# Fitting a helical minibinder to LSEI_1394

The surface covered by the binder in this study consisted of helical segments and the loop between them, with acidic side chains lying close to nonpolar ones. It belonged to the target, the UPF0346 protein LSEI_1394 from Lacticaseibacillus paracasei.

Target sequence: MHRTFYEYLMTLRNPNDHSEIAEFAKNAFLDQSFPKQEKDYHRLSDYLELNGNYLPSMAVFDETYRAYEASESTGGDSYQ

Starting minibinder, 69 residues: SFFVNVEGMSPEELRQLLIAMERRRLRGKQDEARKQLREAKARGDAAGIAKADAEIEEVKQQFRELAAQ

Modelled complex:
């Protein structure tokens, strides 16, 4: 994987988008403790379960992480 | 039934399935408490905020207990 989850999430920031995913990206940017180097689902989940009260639900994180995994598939993305 | 697909499942696979099912249940409780927190904040409801915060802390403790299994 080339990007961390945080780096991927920041590409989803959009000031004109009021969706739950865009709001997550906005709040994560303001969260100074966000684990910006983390790629592991379970470590990110543990963090957000304890520190992610700005999320409307963990389903928003799960959907975003699935898209991150798809975007960062091993070895293939750099070519396509 | 307690015999959920025993034929293809090792003891470790069964343990991980049960942990995953309980984690899913706890996430549902957490999502509801966080929703209540956001709604209480939007209305300026101090009592609702305190109640939702207490529920969030209870769920966090249940996650810790699950992890100690």
């Amino acid at each position: 994987m080339h990007r961390t989850f945080y780096e991927y999430l920041m590409t989803l920031r959009n000031p004109n988008d009021h969706s739950e995913i865009a709001e997550f990206a906005k709040n994560a940017f303001l969260d100074q403790s966000f684990p910006k180097q983390e790629k592991d689902y379970h470590r990110l989940s543990d963090y957000l379960e304890l520190n992610g009260n700005y999320l409307p639900s963990m389903a928003v994180f799960d959907e975003t992480y699935r898209a991150y995994e798809a975007s960062e598939s091993t070895g293939g993305d750099s070519y396509q | 039934s307690f015999f959920v697909n025993v034929e293809g499942m090792s003891p470790e696979e069964l343990r991980q399935l049960l942990i995953a099912m309980e984690r899913r249940r706890l996430r549902g409780k957490q999502d509801e408490a966080r929703k209540q927190l956001r709604e209480a904040k939007a209305r300026g409801d101090a009592a609702g905020i305190a109640k939702a915060d207490a529920e969030i802390e209870e769920v966090k403790q249940q996650f810790r207990e699950l992890a100690a299994q």

All structures were predicted, and every outcome came from comparing computed interfaces rather than from measurement. A script chose the changes, making each variant from the best design so far, called the working design. The starting binder could not be placed on the target with confidence.

## The binder's first helix and the target loop

Once R34L/K35D/K60W was made, the predicted interaction remained as poor as that of the working design. The binder traded positive charges for leucine and aspartate on its first helix and for tryptophan on its second. Neither version had a reliable placement, so no contacts could explain the result, and the changes were dropped.

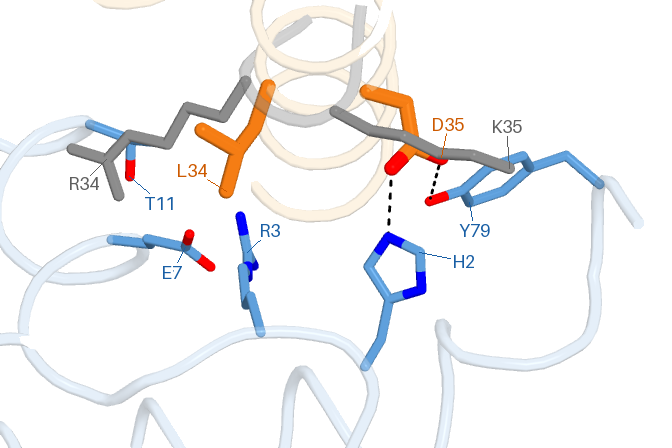
Binder changes R34L/K35D are shown with the old binder overlaid on the new pose, old side chains in gray, new ones in orange, and target H2, R3, E7, T11 and Y79 in blue. Throughout, dashed lines are the polar contacts of just the one model drawn; the text counts only contacts that most of the models share.

The binder bearing R38F/I56N performed about like the working design in the prediction. An aromatic ring replaced a charge on the first helix, and a polar amide replaced a nonpolar side chain on the second. The binding position stayed uncertain, and neither change was kept.

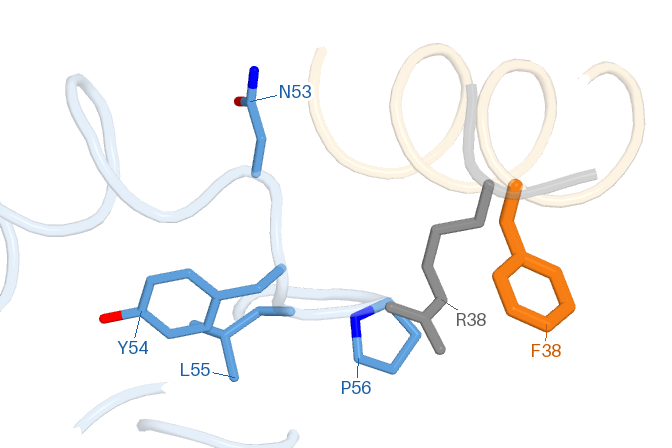
Binder change R38F is shown with target N53, Y54, L55 and P56.

The R34H/R38K/K60Q variant was expected to bind as poorly as the working design. It put histidine and lysine in place of first-helix arginines and removed a charge from the second helix. No convincing binding arrangement emerged, so the starting sequence stayed.

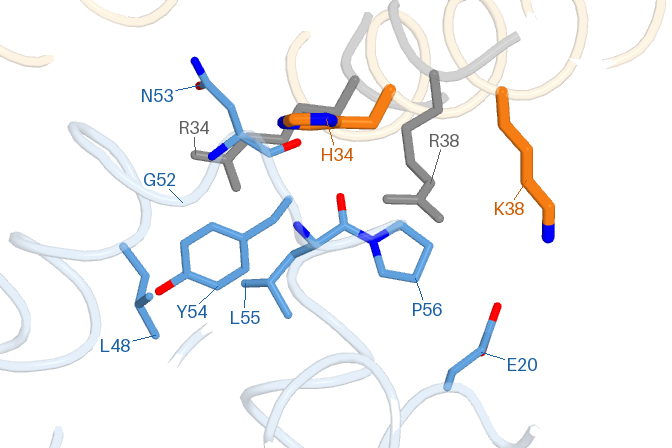
Binder changes R34H/R38K appear with target E20, L48 and G52 through P56.

Carrying Q30R/R34W/I56V, the binder formed a modelled interaction just as poor as that of the working design. A positive charge effectively moved one turn along the first helix, a large indole took its old place, and a second-helix side chain was trimmed. This variant also lacked a dependable placement and was set aside.

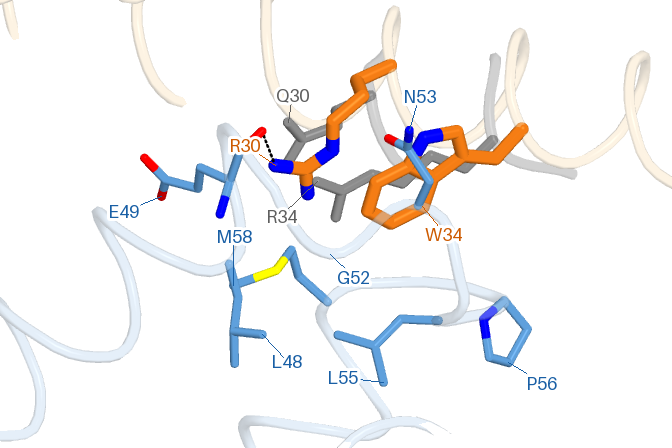
Binder changes Q30R/R34W are drawn with target L48, E49, N53, L55, P56 and M58.

Once R27I/I56H was made, the computed interaction stayed at the working design's poor level. The first helix exchanged arginine for a branched hydrocarbon, while the second exchanged isoleucine for a polar ring. There were still no trustworthy contacts to interpret, and both changes were discarded.

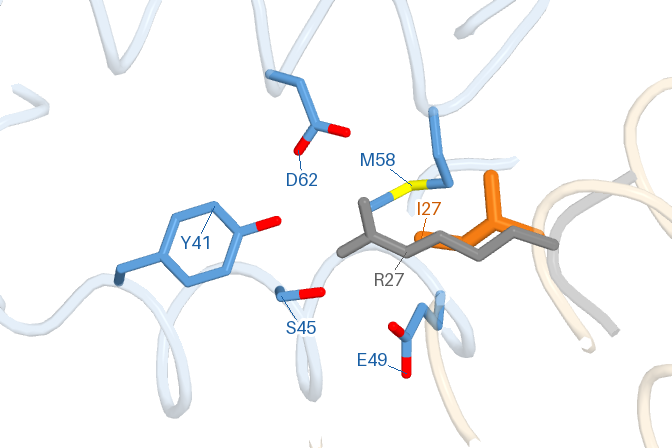
Binder change R27I is shown with target Y41, S45, E49, M58 and D62.

The binder bearing R24Y/R34H/R38K was predicted to outperform the working design, and replaced it. With these first-helix changes it took up a credible position, in which H34 rested against N53 of the target loop. Neither Y24 nor K38 of the binder touched the target consistently.

A compact, polar histidine ring plausibly suited that loop, but R34H/R38K had brought no gain when combined with K60Q. The difference therefore lay in gaining binder Y24, keeping binder K60, or both. K60 now lay against target L50 and hydrogen-bonded to its backbone, whereas any effect of Y24 was presumably indirect.

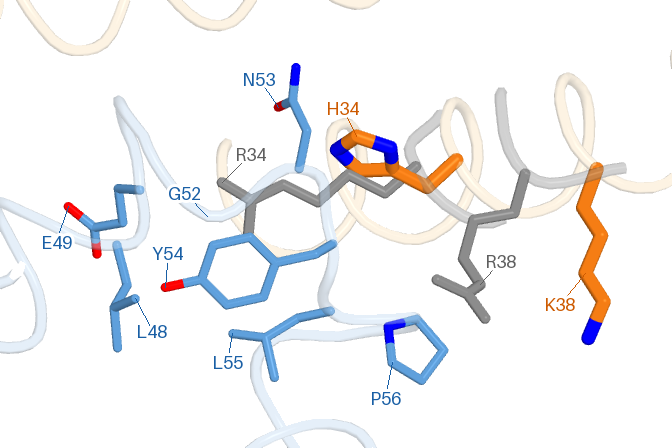
Binder changes R34H/R38K appear with target L48, E49 and G52 through P56.

## The acidic patch and the surface around target M58

The R23N/R27H/D31S variant was predicted to bind less tightly than the working design and was rejected. Beforehand, binder R23 had formed salt bridges with target D46 and E49. Binder R27 had paired with target E49 and D62, hydrogen-bonded to Y41 and S45, and leaned on M58. Further along the first helix, D31 had touched target S57 and hydrogen-bonded to the M58 backbone. Afterwards the placement was no longer reliable. Shortening all three side chains and removing their charges may have cost too much at once, but no single change could be blamed.

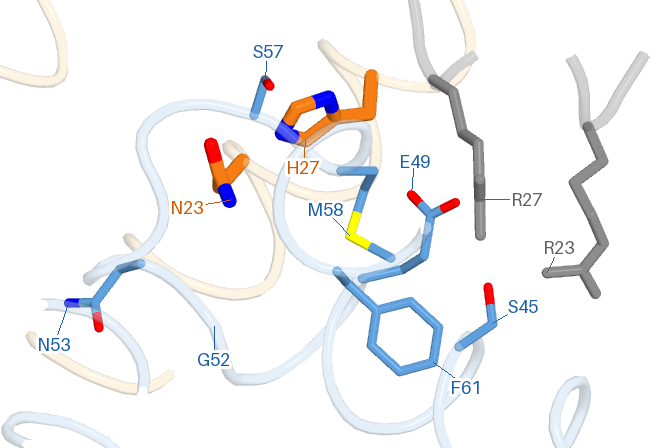
Binder changes R23N/R27H are drawn with target S45, E49, N53, S57, M58 and F61.

Carrying R23K/Q30F/R64K, the binder formed a stronger predicted interaction than the working design, and all three changes were carried forward. The lysines preserved what the arginines had done: K23 made salt bridges with target D46 and E49, and K64 on the second helix lay against target L50. Binder Q30 had hydrogen-bonded to the backbone of target E49, whereas F30 nestled against target L55, S57 and M58.

Elsewhere, binder H34 gained a hydrogen bond to the target L55 backbone, while binder K60 lost its hydrogen bond and packing with target L50. Covering leucine and methionine with a phenyl ring was a plausible source of the gain, since it shields nonpolar surface from water, although Q30F was not tested alone.

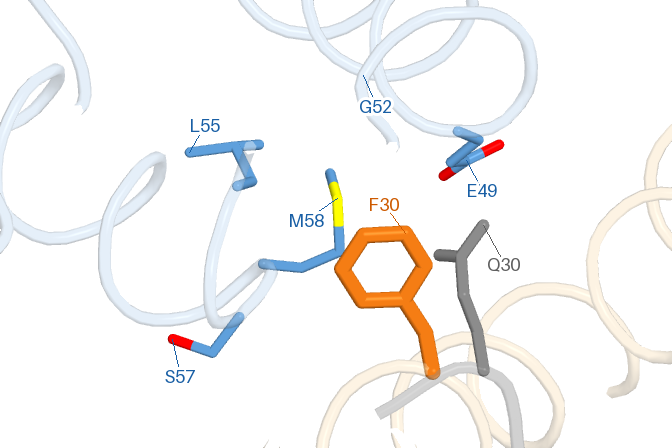
Binder change Q30F is shown with target E49, G52, L55, S57 and M58.

## Contacts along the target loop and its flanking helices

Once K23Y/H34Y/K64W was made, the predicted interaction was severely undermined, and the working design stood. The binder lost its well-defined position. Tyrosine could not reproduce the salt bridges from binder K23 to target D46 and E49. Larger rings may also have fitted badly where binder H34 had met target N53, P56 and the L55 backbone, or where binder K64 had met target L50.

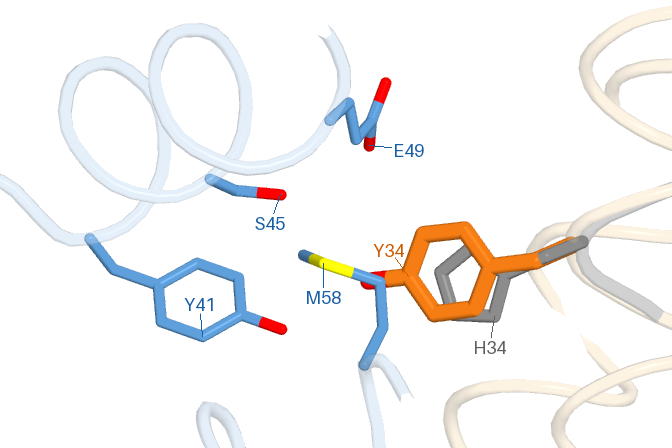
Binder change H34Y is shown with target Y41, S45, E49 and M58, with the old binder overlaid on the new pose.

The binder bearing K23R/H34R/K41Q fell far short of the working design in the prediction and was discarded. Its placement became uncertain. Arginine at binder position 23 had earlier made the same salt bridges as lysine, and binder K41 had no lasting target contact. Suspicion thus fell on H34R, which put a long, charged chain where a small ring had fitted the target loop, though this remained an inference.

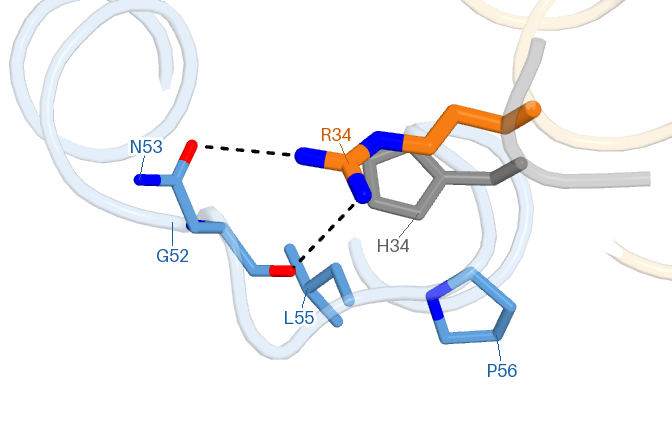
Binder change H34R appears with target G52, N53, L55 and P56.

The D31Y/H34Y variant was expected to bind far less tightly than the working design and was not kept. Binder D31 and H34 had hydrogen-bonded to the target backbone at M58 and L55, respectively, and with tyrosines there the binder had no credible placement. Such bonds demand particular distances and angles, which bulkier side chains probably could not meet. H34Y had now featured in two large losses, each time alongside other changes.

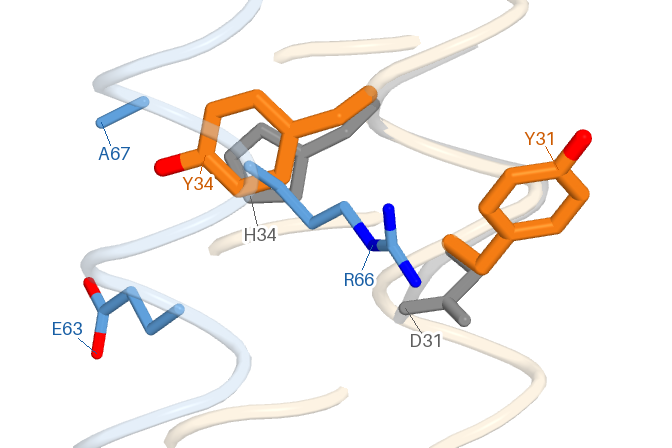
Binder changes D31Y/H34Y are drawn with target E63, R66 and A67, with the old binder superimposed on the new pose.

## Both binder helices and the target from S45 onward

Carrying F30Q/K60Y/F63M, the binder formed a slightly weaker modelled interaction than the working design, which was retained. The binder also sat differently. Its residue 30 left target L55, S57 and M58 to touch A59 and D62, hydrogen-bonding to the latter. On the second helix, K60 had only grazed target L50 and N53, while Y60 lay against target R66. Binder F63 had contacted target E49, while M63 met target A59. The alternative contacts may have offset much of what was lost, so the small decline said little about any one side chain.

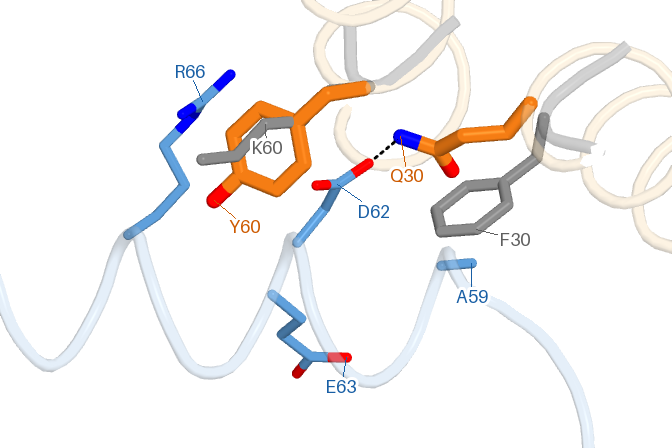
Binder changes F30Q/K60Y appear with target A59, D62, E63 and R66, with the old binder overlaid on the new pose.

Once K23R/F30R/D31E was made, the computed interaction was weakened, and the changes were dropped. Binder R23 kept the salt bridges to target D46 and E49 and added packing against E49. Binder R30 touched target N53 and hydrogen-bonded to the E49 backbone, giving up the phenyl ring's contacts with L55, S57 and M58. Binder E31, one methylene longer than aspartate, still touched target S57 but lost both packing and the backbone bond at M58.

The effects spread to unchanged residues. Binder R27 gained packing against target E49 but lost its bonds to Y41 and D62. Binder H34 picked up target Y54 and switched its backbone bond from L55 to N53. A poorer fit around target M58 seemed a reasonable explanation for the decline.

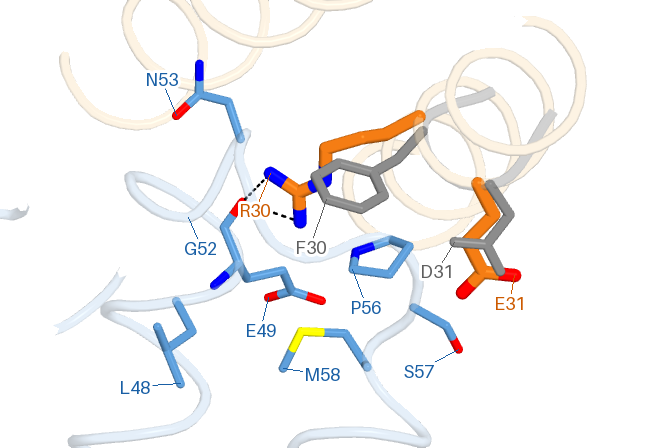
Binder changes F30R/D31E are shown with target L48, E49, N53, P56, S57 and M58.

The binder bearing V6L/R27H was predicted to outperform the working design, and both changes were kept. Position 6, in a binder loop, made no consistent target contact as valine or leucine. Binder H27 gave up arginine's salt bridges to target E49 and D62 and its hydrogen bond to Y41. It hydrogen-bonded to target S45 and E49 and lay against E49 and M58.

Meanwhile, binder D31 added a hydrogen bond to the target A59 backbone, and binder K60 regained its packing and backbone bond at target L50. The shorter histidine may have let both helices settle more favorably, although V6L could have contributed. R27H had also appeared in a losing variant, so its value may have depended on its neighbors, or been masked there by R23N/D31S.

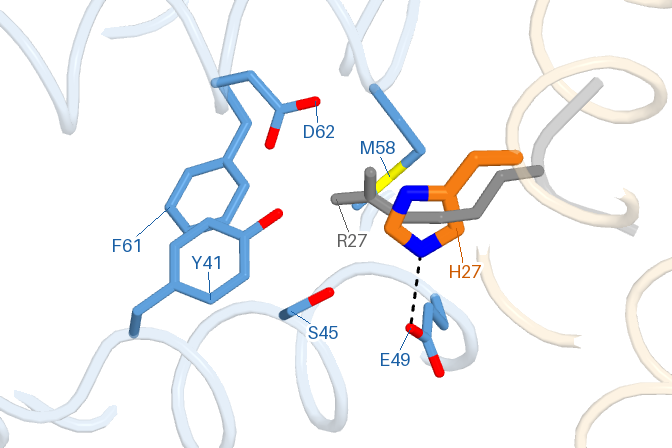
Binder change R27H is drawn with target Y41, S45, E49, M58, F61 and D62.

## The interface as a whole

The best design overall carried V6L/R23K/R24Y/R27H/Q30F/R34H/R38K/R64K. It was predicted to be far better than the start, with moderate confidence in its modelled interface.

Final sequence: SFFVNLEGMSPEELRQLLIAMEKYRLHGKFDEAHKQLKEAKARGDAAGIAKADAEIEEVKQQFKELAAQ

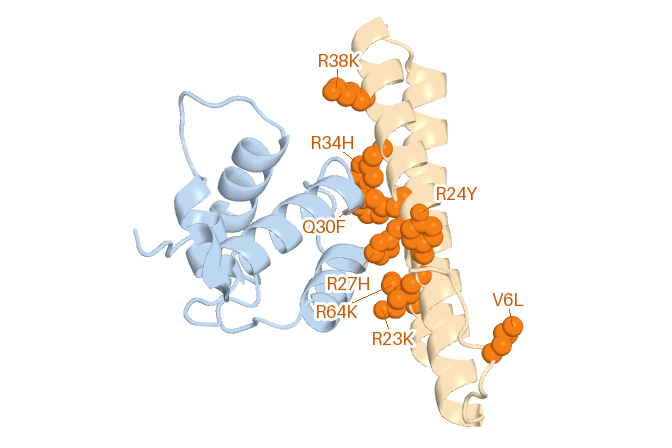
The final complex is shown with the target in pale blue, the binder in pale orange, and side chains that differ from the start as orange spheres.

The predictions favored an interface carried mainly by one face of the binder's first helix. That face offered a positive residue at 23 for target D46 and E49, and histidine at 27 for target S45, E49 and M58. It continued with phenylalanine at 30 against target S57 and M58, a short aspartate at 31 for the backbone of target M58 and A59, and a compact histidine at 34 against target P56. The second helix lent support through the long lysines K60 and K64 at target L50 and the aromatic F63 at target E49.

The predictions disfavored combinations that removed the charge at binder position 23, replaced the ring at 30 with a polar chain, altered the aspartate at 31, or put tyrosine or arginine at 34. Because changes always came in groups, each preference remained an inference. Overall, a close fit to the target's backbone and to the surface around M58 appeared to matter more than pairing every target acid with a positive charge.